Side-chain replacements in a minibinder against a HicB family antitoxin

The starting design is a helical minibinder of 77 residues that lays its first and fourth helices against a HicB family antitoxin from Pyramidobacter.

Target sequence: MVKDIEYYMSLPYKIETEKLRPADGGGFRMFMPELGSFVVQGDGETLDDAWAMLKEVQKEIIGLWLARGQEVPEPDSIKRYSGKIALRISPDLHKKLVSQAKQNNTSLNHYISQALEAYTSVEWLVKCFNEQAPYSCSMQKYTTPNKKSPVMRQEISVEEKGPIQWQNVA

Starting design: MIKDILQRLLKLYLKMAERYISKEDVEKVKKAMEKLKKNPEKGAEELKKDLEESLKDPRIAKRFFIAIAFTVIIVNN

Here is the predicted structure of the unmutated complex.
């Protein structure tokens, strides 16, 4: 159970790509925001060059953290959540939630869980509507066909498939 | 171990910087980085100056200043 350099290098960190203006030297910049946008980065004239530099910098930065005994951030996509949270609310809100849970014949935790699910579901729809069919709404269609999407073999997003295709598939 | 990693990281950042600055200016940056290891405040001031002189766009100078300074000063401490 050793988290070494090979472990972290295999993790699915987000990679952001920026096409540089000719005034900025042209080419491409890639970076990993979860490890630090100004820390773990690479650039080059081609995407392949930027990717190679990115991976070299990633390896050295993670290696530095490990050598110093520092905790290495893991990508958000692999984080596991227990479902337990520590929440501090006003006494007035606490009283209201207890009263409402009693009125609904449910526990306080269950009532709060239902309220949070309802709010997060509505907020998602409102955001989707206000953003005029944003990319995320289009991606729901992509995942709705019950695991028959073209990316079924991959748990990872389309952009990760793209970079891998460039380097690994000839 | 840490010393070797730091040297490799700085080489990677300098290689990236070579797309934007002359080889002569890269040597100035290398000298500033060595001073940064010995005297962080004075070395950081020199590095910032050298990058700003070599790179007309302050956003690009900021990128390399932060990357290099982070590696030498912040992470190493």
């Amino acid at each position: 159970m050793v988290k070494d350099i090979e472990y972290y290098m295999s993790l699915p960190y987000k990679i952001e790509t920026e096409k540089l203006r000719p005034a900025d030297g042209g080419g491409f910049r890639m970076f990993m925001p979860e490890l630090g946008s100004f820390v773990v980065q690479g650039d080059g004239e081609t995407l392949d060059d930027a990717w190679a530099m990115l991976k070299e910098v990633q390896k050295e930065i993670i290696g530095l953290w490990l050598a110093r005994g520092q905790e290495v951030p893991e990508p958000d996509s692999i984080k596991r959540y227990s479902g337990k949270i520590a929440l501090r609310i006003s006494p007035d809100l606490h009283k209201k939630l207890v009263s409402q849970a009693k009125q609904n014949n449910t526990s306080l935790n269950h009532y709060i869980s239902q309220a949070l699910e309802a709010y997060t579901s509505v907020e998602w729809l409102v955001k989707c509507f206000n953003e005029q069919a944003p990319y995320s709404c289009s991606m729901q269609k992509y995942t709705t066909p019950n695991k028959k999407s073209p990316v079924m073999r991959q748990e990872i997003s389309v952009e990760e498939k793209g970079p891998i295709q460039w380097q690994n598939v000839a | 171990m840490i010393k070797d990693i730091l040297q490799r990281l700085l080489k990677l950042y300098l290689k990236m910087a070579e797309r934007y600055i002359s080889k002569e200016d890269v040597e100035k940056v290398k000298k500033a980085m060595e001073k940064l290891k010995k005297n962080p405040e004075k070395g950081a001031e020199e590095l910032k100056k050298d990058l700003e002189e070599s790179l007309k766009d302050p956003r690009i100078a900021k990128r390399f200043f932060i990357a290099i300074a982070f590696t030498v000063i912040i992470v190493n401490n």

Binder helix 1 runs along the target helix bearing Met53, Glu60 and Leu64 and reaches the strand around target Asp43. Binder helix 4 covers target Phe38 and Val39 and ends near target Arg68. All structures and binding changes here are computed predictions, not measurements.

Step 1. The replacements are Leu9→Phe and Tyr20→Arg, both in helix 1. Binder Leu9 rests against target Glu60 and Ile61, while Tyr20 touches target Asp24 and Gly25 and hydrogen-bonds to Asp43. For this variant, we'd expect weaker binding than the starting design's. No reliable pose emerges. Arginine looks suited to those aspartates, but losing the tyrosine ring or crowding position 9 may outweigh the charge.

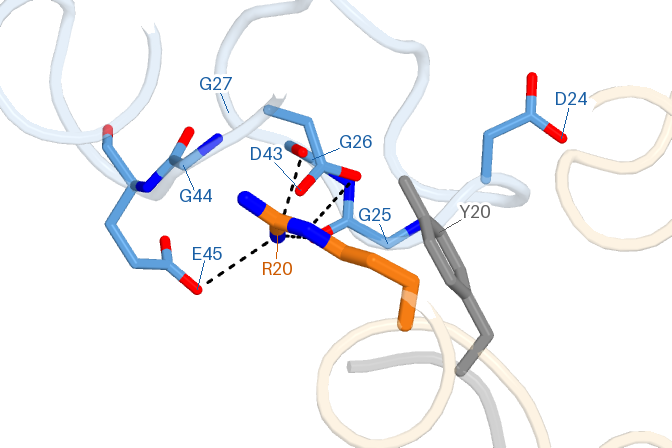
Tyr20→Arg near target Asp24, Gly25 and Asp43, with the old side chain gray, the new one orange and target residues blue. These views use one predicted model apiece and draw its polar contacts as dashes; the discussion ignores those that don't recur across predictions.

Step 2. Lys15→Leu changes a helix 1 residue lying against target Met53. Arg63→Met changes a helix 4 residue that touches target Arg29 and Phe38, hydrogen-bonds to Gln41 and forms a salt bridge with Asp43. Under this pair, the interface is predicted to become much weaker. The binder's placement is uncertain. Methionine cannot reproduce arginine's polar bonds, a plausible cost, though Leu15 may contribute.

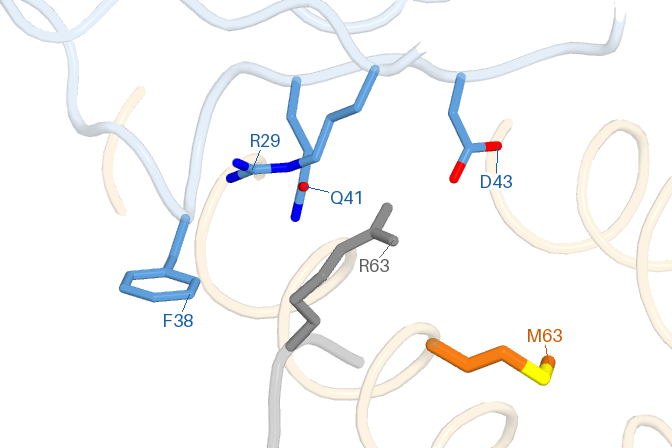
Arg63→Met, laid onto the earlier pose, beside target Arg29, Phe38, Gln41 and Asp43.

Step 3. Leu9→Ile reshapes the side chain facing target Glu60 and Ile61, and Ile60→Ala shortens a helix 4 residue touching target Asp24. With both in the binder, predicted affinity roughly holds, and neither is carried forward. In a shifted pose, binder Ile9 keeps its neighbours and adds target Leu64, while Ala60 has no steady partner. Binder Arg59 and Arg63 lose their salt bridges, so added packing may offset lost charge pairing.

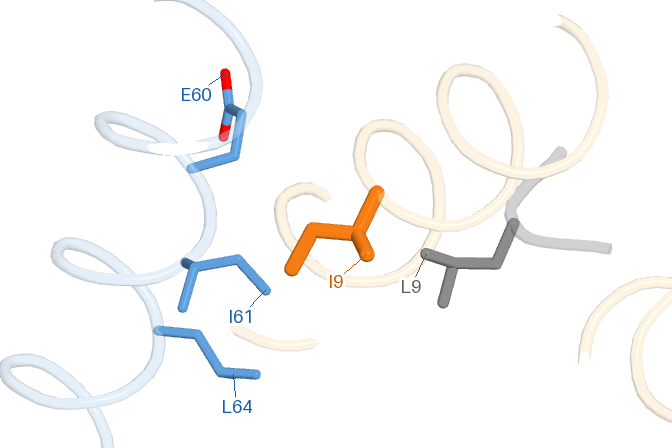
Leu9→Ile beside target Glu60, Ile61 and Leu64, with the old binder laid onto the new pose.

Step 4. Leu12→Ile and Arg19→Phe both fall in helix 1. Leu12 sits against target Met53, Glu56 and Val57; Arg19 pairs with target Asp43 and hydrogen-bonds to the backbone of Gly25 and Gly26. My read of the prediction is a large loss in affinity. There is no dependable pose, but phenylalanine offers neither charge nor hydrogen-bond donors, and isoleucine's branching may fit position 12 poorly.

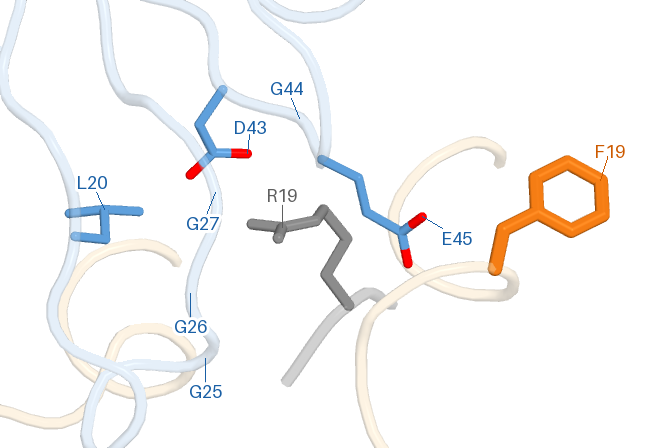
Arg19→Phe, laid onto the earlier pose, near target Gly25, Gly26 and Asp43.

Step 5. Arg19→His alters the same link to target Asp43, alongside Tyr13→Leu. Binder Tyr13, in helix 1, touches target Val57 and hydrogen-bonds to the backbone of Val39. We'd expect this variant to bind far more weakly than the best design so far. It finds no convincing placement. Leucine lacks the hydroxyl, and histidine, shorter and mostly neutral, probably cannot span arginine's partners; either could be responsible.

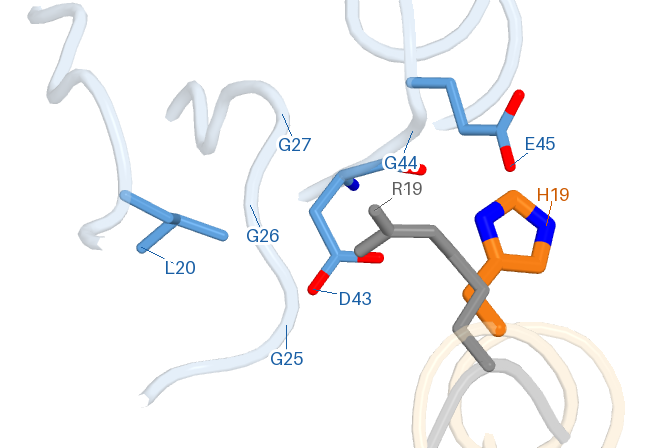
Arg19→His, laid onto the earlier pose, near target Gly25, Gly26, Asp43 and Gly44.

Step 6. Arg8→Met replaces the helix 1 salt-bridge partner of target Glu60, and Ile66→Leu changes a helix 4 contact with target Phe38. Under these replacements, the modelled interface becomes much weaker. The new contacts cannot be read with confidence. Lost charge pairing is a likely cause, but it cannot be separated from the altered shape at binder position 66.

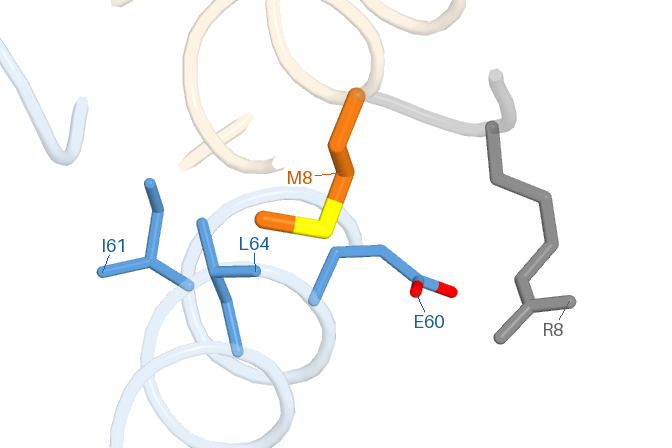
Arg8→Met, laid onto the earlier pose, beside target Glu60, Ile61 and Leu64.

Step 7. Leu9→Phe returns, facing target Glu60 and Ile61, now with Ile60→Thr at the contact with target Asp24. When both go into the binder, predicted affinity falls sharply. No pose is well defined. Both variants carrying Phe9 lose ground while the Ile9 variant holds, suggesting too little room for a ring, although each has a second replacement.

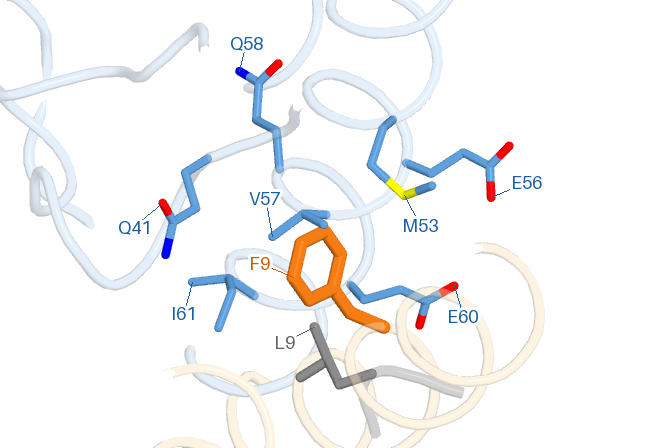
Leu9→Phe, laid onto the earlier pose, among target Val57, Glu60 and Ile61.

Step 8. Gln7→Lys changes a helix 1 residue with no steady target contact, and Phe70→Tyr adds a hydroxyl to the helix 4 ring resting on target Val39. My read is a probable gain in predicted affinity, and this becomes the best design so far. Binder Tyr70 keeps that contact and adds a hydrogen bond to target Trp65, while binder Val75 loses its backbone bond to target Arg68. Lys7 still has no steady partner, so the hydroxyl is the likelier explanation, though it is not tested alone.

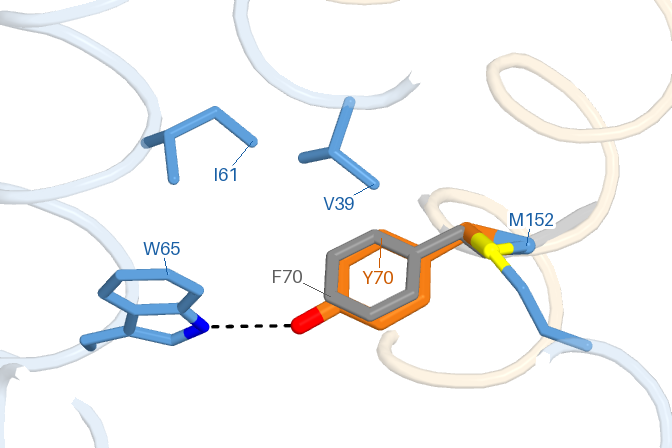
Phe70→Tyr near target Val39, Ile61 and Trp65, with the old binder laid onto the new pose.

Step 9. With Lys7 and Tyr70 retained, Arg8→His revisits the salt bridge to target Glu60, and Ala67→Tyr enlarges a helix 4 residue that grazes target Phe38 and Gln41. For this variant, we'd expect much weaker binding than the best design so far. The pose is unresolved. Histidine, like methionine, would give up the charge at position 8, and tyrosine may be too bulky for position 67.

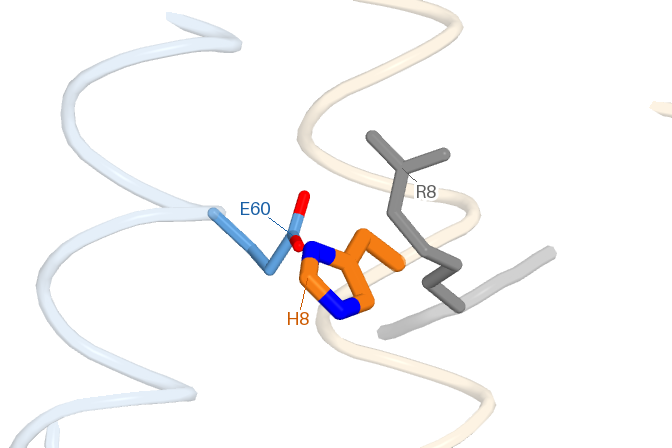
Arg8→His, laid onto the earlier pose, opposite target Glu60.

Step 10. Tyr13→Ile replaces the hydrogen-bond donor to the backbone of target Val39, and Ile66→Tyr replaces a neighbour of target Phe38. Under this pair, the interface is expected to become far weaker. No trustworthy pose results. Each position has now been changed in different unfavourable pairings, consistent with a need for the Tyr13 hydroxyl, the Ile66 shape or both.

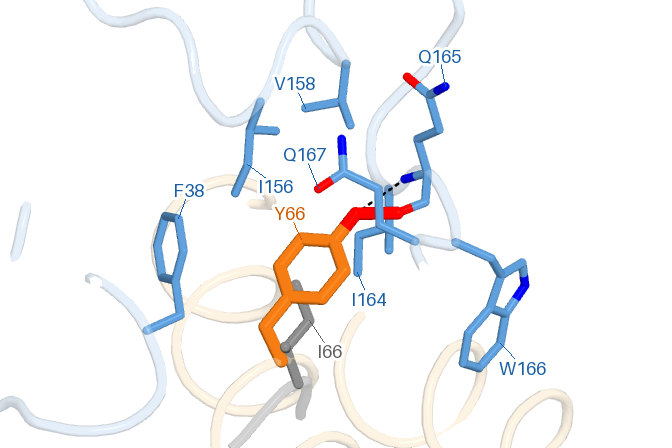
Ile66→Tyr with target Phe38, Ile156 and Trp166.

Step 11. Ile2→Met and Tyr20→His sit at opposite ends of helix 1. Ile2 touches target Ala67, while Tyr20 meets target Gly25 and hydrogen-bonds to Asp43. With these in the binder, predicted affinity rises, and both are carried forward. The pose shifts, and Met2 lies against target Leu64 and Arg68. His20 keeps the bond to target Asp43 and adds one to the backbone of Asp24. A compact ring with two nitrogens may suit this polar corner, and flexible methionine may help too.

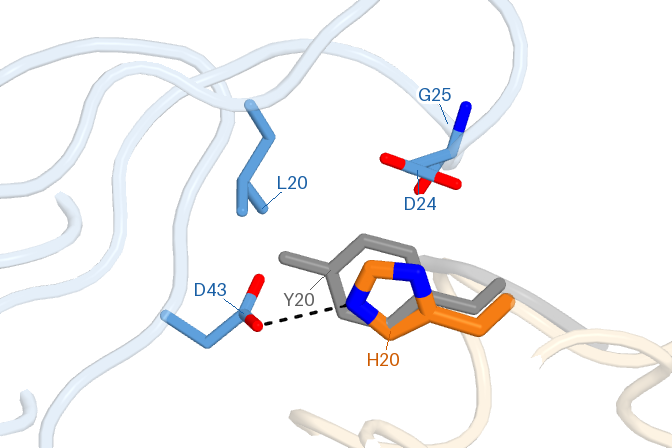
Tyr20→His near target Asp24, Gly25 and Asp43, with the old binder laid onto the new pose.

Step 12. Arg63→Met and Ile66→Trp change helix 4 residues that both touch target Phe38; Arg63 also lies against the like-charged target Arg29. I read the prediction as a large loss in affinity. In a shifted pose, Met63 only brushes target Phe38, Trp66 has no steady contact, and Tyr70 loses its bond to target Trp65. Any relief of charge repulsion is apparently outweighed, perhaps because tryptophan's bulk or the missing arginine unseats the helix.

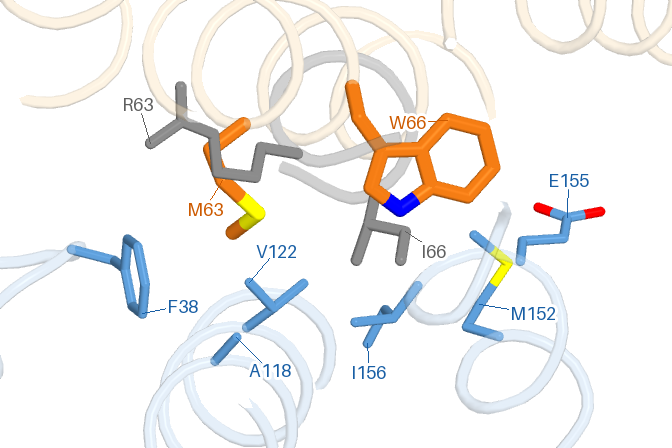
Arg63→Met and Ile66→Trp with target Phe38, Met152 and Ile156, the old binder laid onto the new pose.

Step 13. Ala44→Leu changes a helix 3 residue in marginal contact with target Cys137. Lys62→Arg changes a helix 4 residue that, in the best design so far, lies against target Phe38, Val126 and Phe129. We'd expect stronger binding from this variant, and both replacements are kept. Leu44 just grazes target Tyr142 and Arg62 has no steady partner, so their own contacts do not explain the gain. The pose shifts and binder Phe64 meets target Asp43, suggesting an indirect effect.

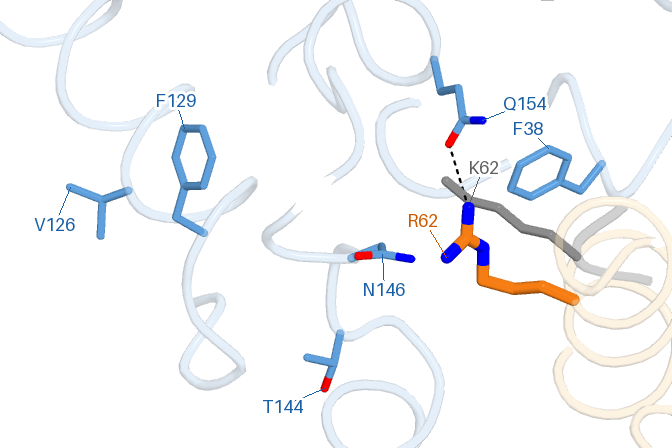
Lys62→Arg with target Phe38, Val126 and Phe129.

Step 14. Ala67→Ser and Ile74→Leu both lie in helix 4. Binder Ala67 lightly contacts target Phe38, Val39 and Gln41; Ile74 rests on target Leu64 and Arg68, with a backbone hydrogen bond to the latter. Under these replacements, the computed interface becomes weaker. Leu74 keeps those contacts, and Ser67 hydrogen-bonds to target Gln41 and the backbone of Phe38. However, binder Tyr13, Met16 and Phe64 lose packing against target Val57, Gln41 and Asp43, respectively. The new bonds may not repay that loss.

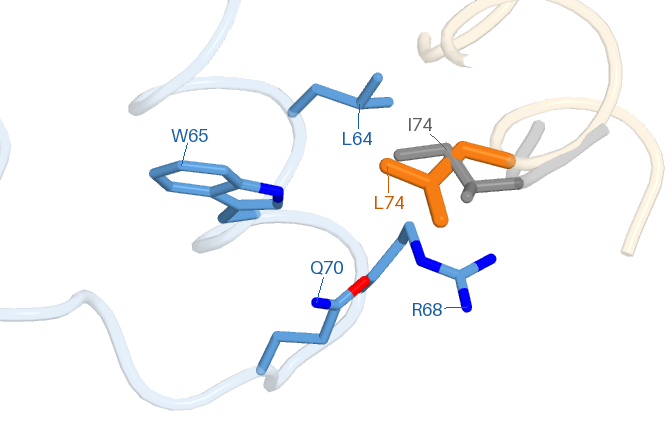
Ile74→Leu beside target Leu64, Trp65 and Arg68.

Step 15. Ile74→Leu, at the contact with target Leu64 and Arg68, is now paired with Lys30→Arg, at a helix 2 position with no steady target contact. With this pair in the binder, predicted affinity falls steeply. The binder adopts a different pose in which neither new residue holds on to the target. Leu74 is shared with the previous step, hinting that isoleucine fits better, but the contacts do not explain so large a change.

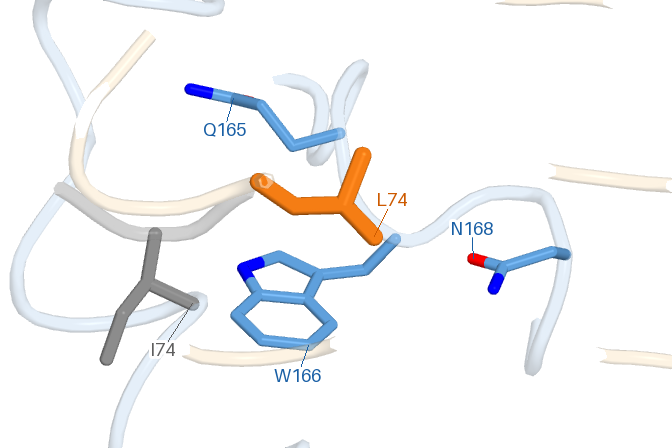
Ile74→Leu with target Gln165, Trp166 and Asn168, the old binder laid onto the new pose.

The best design overall comes from step 13 and carries Ile2→Met, Gln7→Lys, Tyr20→His, Ala44→Leu, Lys62→Arg and Phe70→Tyr. It is predicted to bind far better than the start, with a confidently modelled interface.

Final design: MMKDILKRLLKLYLKMAERHISKEDVEKVKKAMEKLKKNPEKGLEELKKDLEESLKDPRIARRFFIAIAYTVIIVNN

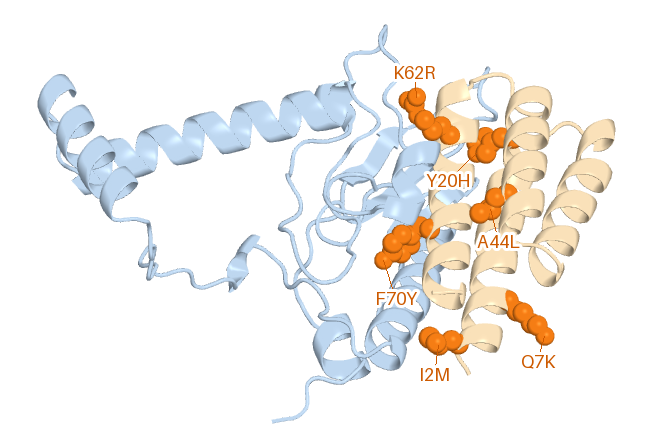
The final complex, with the target pale blue, the binder pale orange and side chains that differ from the start as orange spheres.

On binder helix 1, the predictions favour nonaromatic hydrophobic side chains at Met2, Ile5, Leu9, Leu12 and Met16, following the target helix from Met53 to Arg68. Polar anchors accompany them: Arg8 for target Glu60, Tyr13 for the backbone of target Val39, and Arg19 and His20 for target Asp43 and the nearby loop. On helix 4, they favour Arg63 and Ile66 against target Phe38, a small alanine at 67, Tyr70 bonding to target Trp65, and Ile74 beside target Leu64 and Arg68.

The predictions disfavour aromatic rings at binder positions 9, 66 and 67, replacing the arginines at 8, 19 and 63 with neutral residues, and removing Tyr13. Because replacements come in pairs, each preference remains an inference. The most interpretable gains accompany modest changes that keep an existing contact and add a hydrogen bond, provided the surrounding packing survives.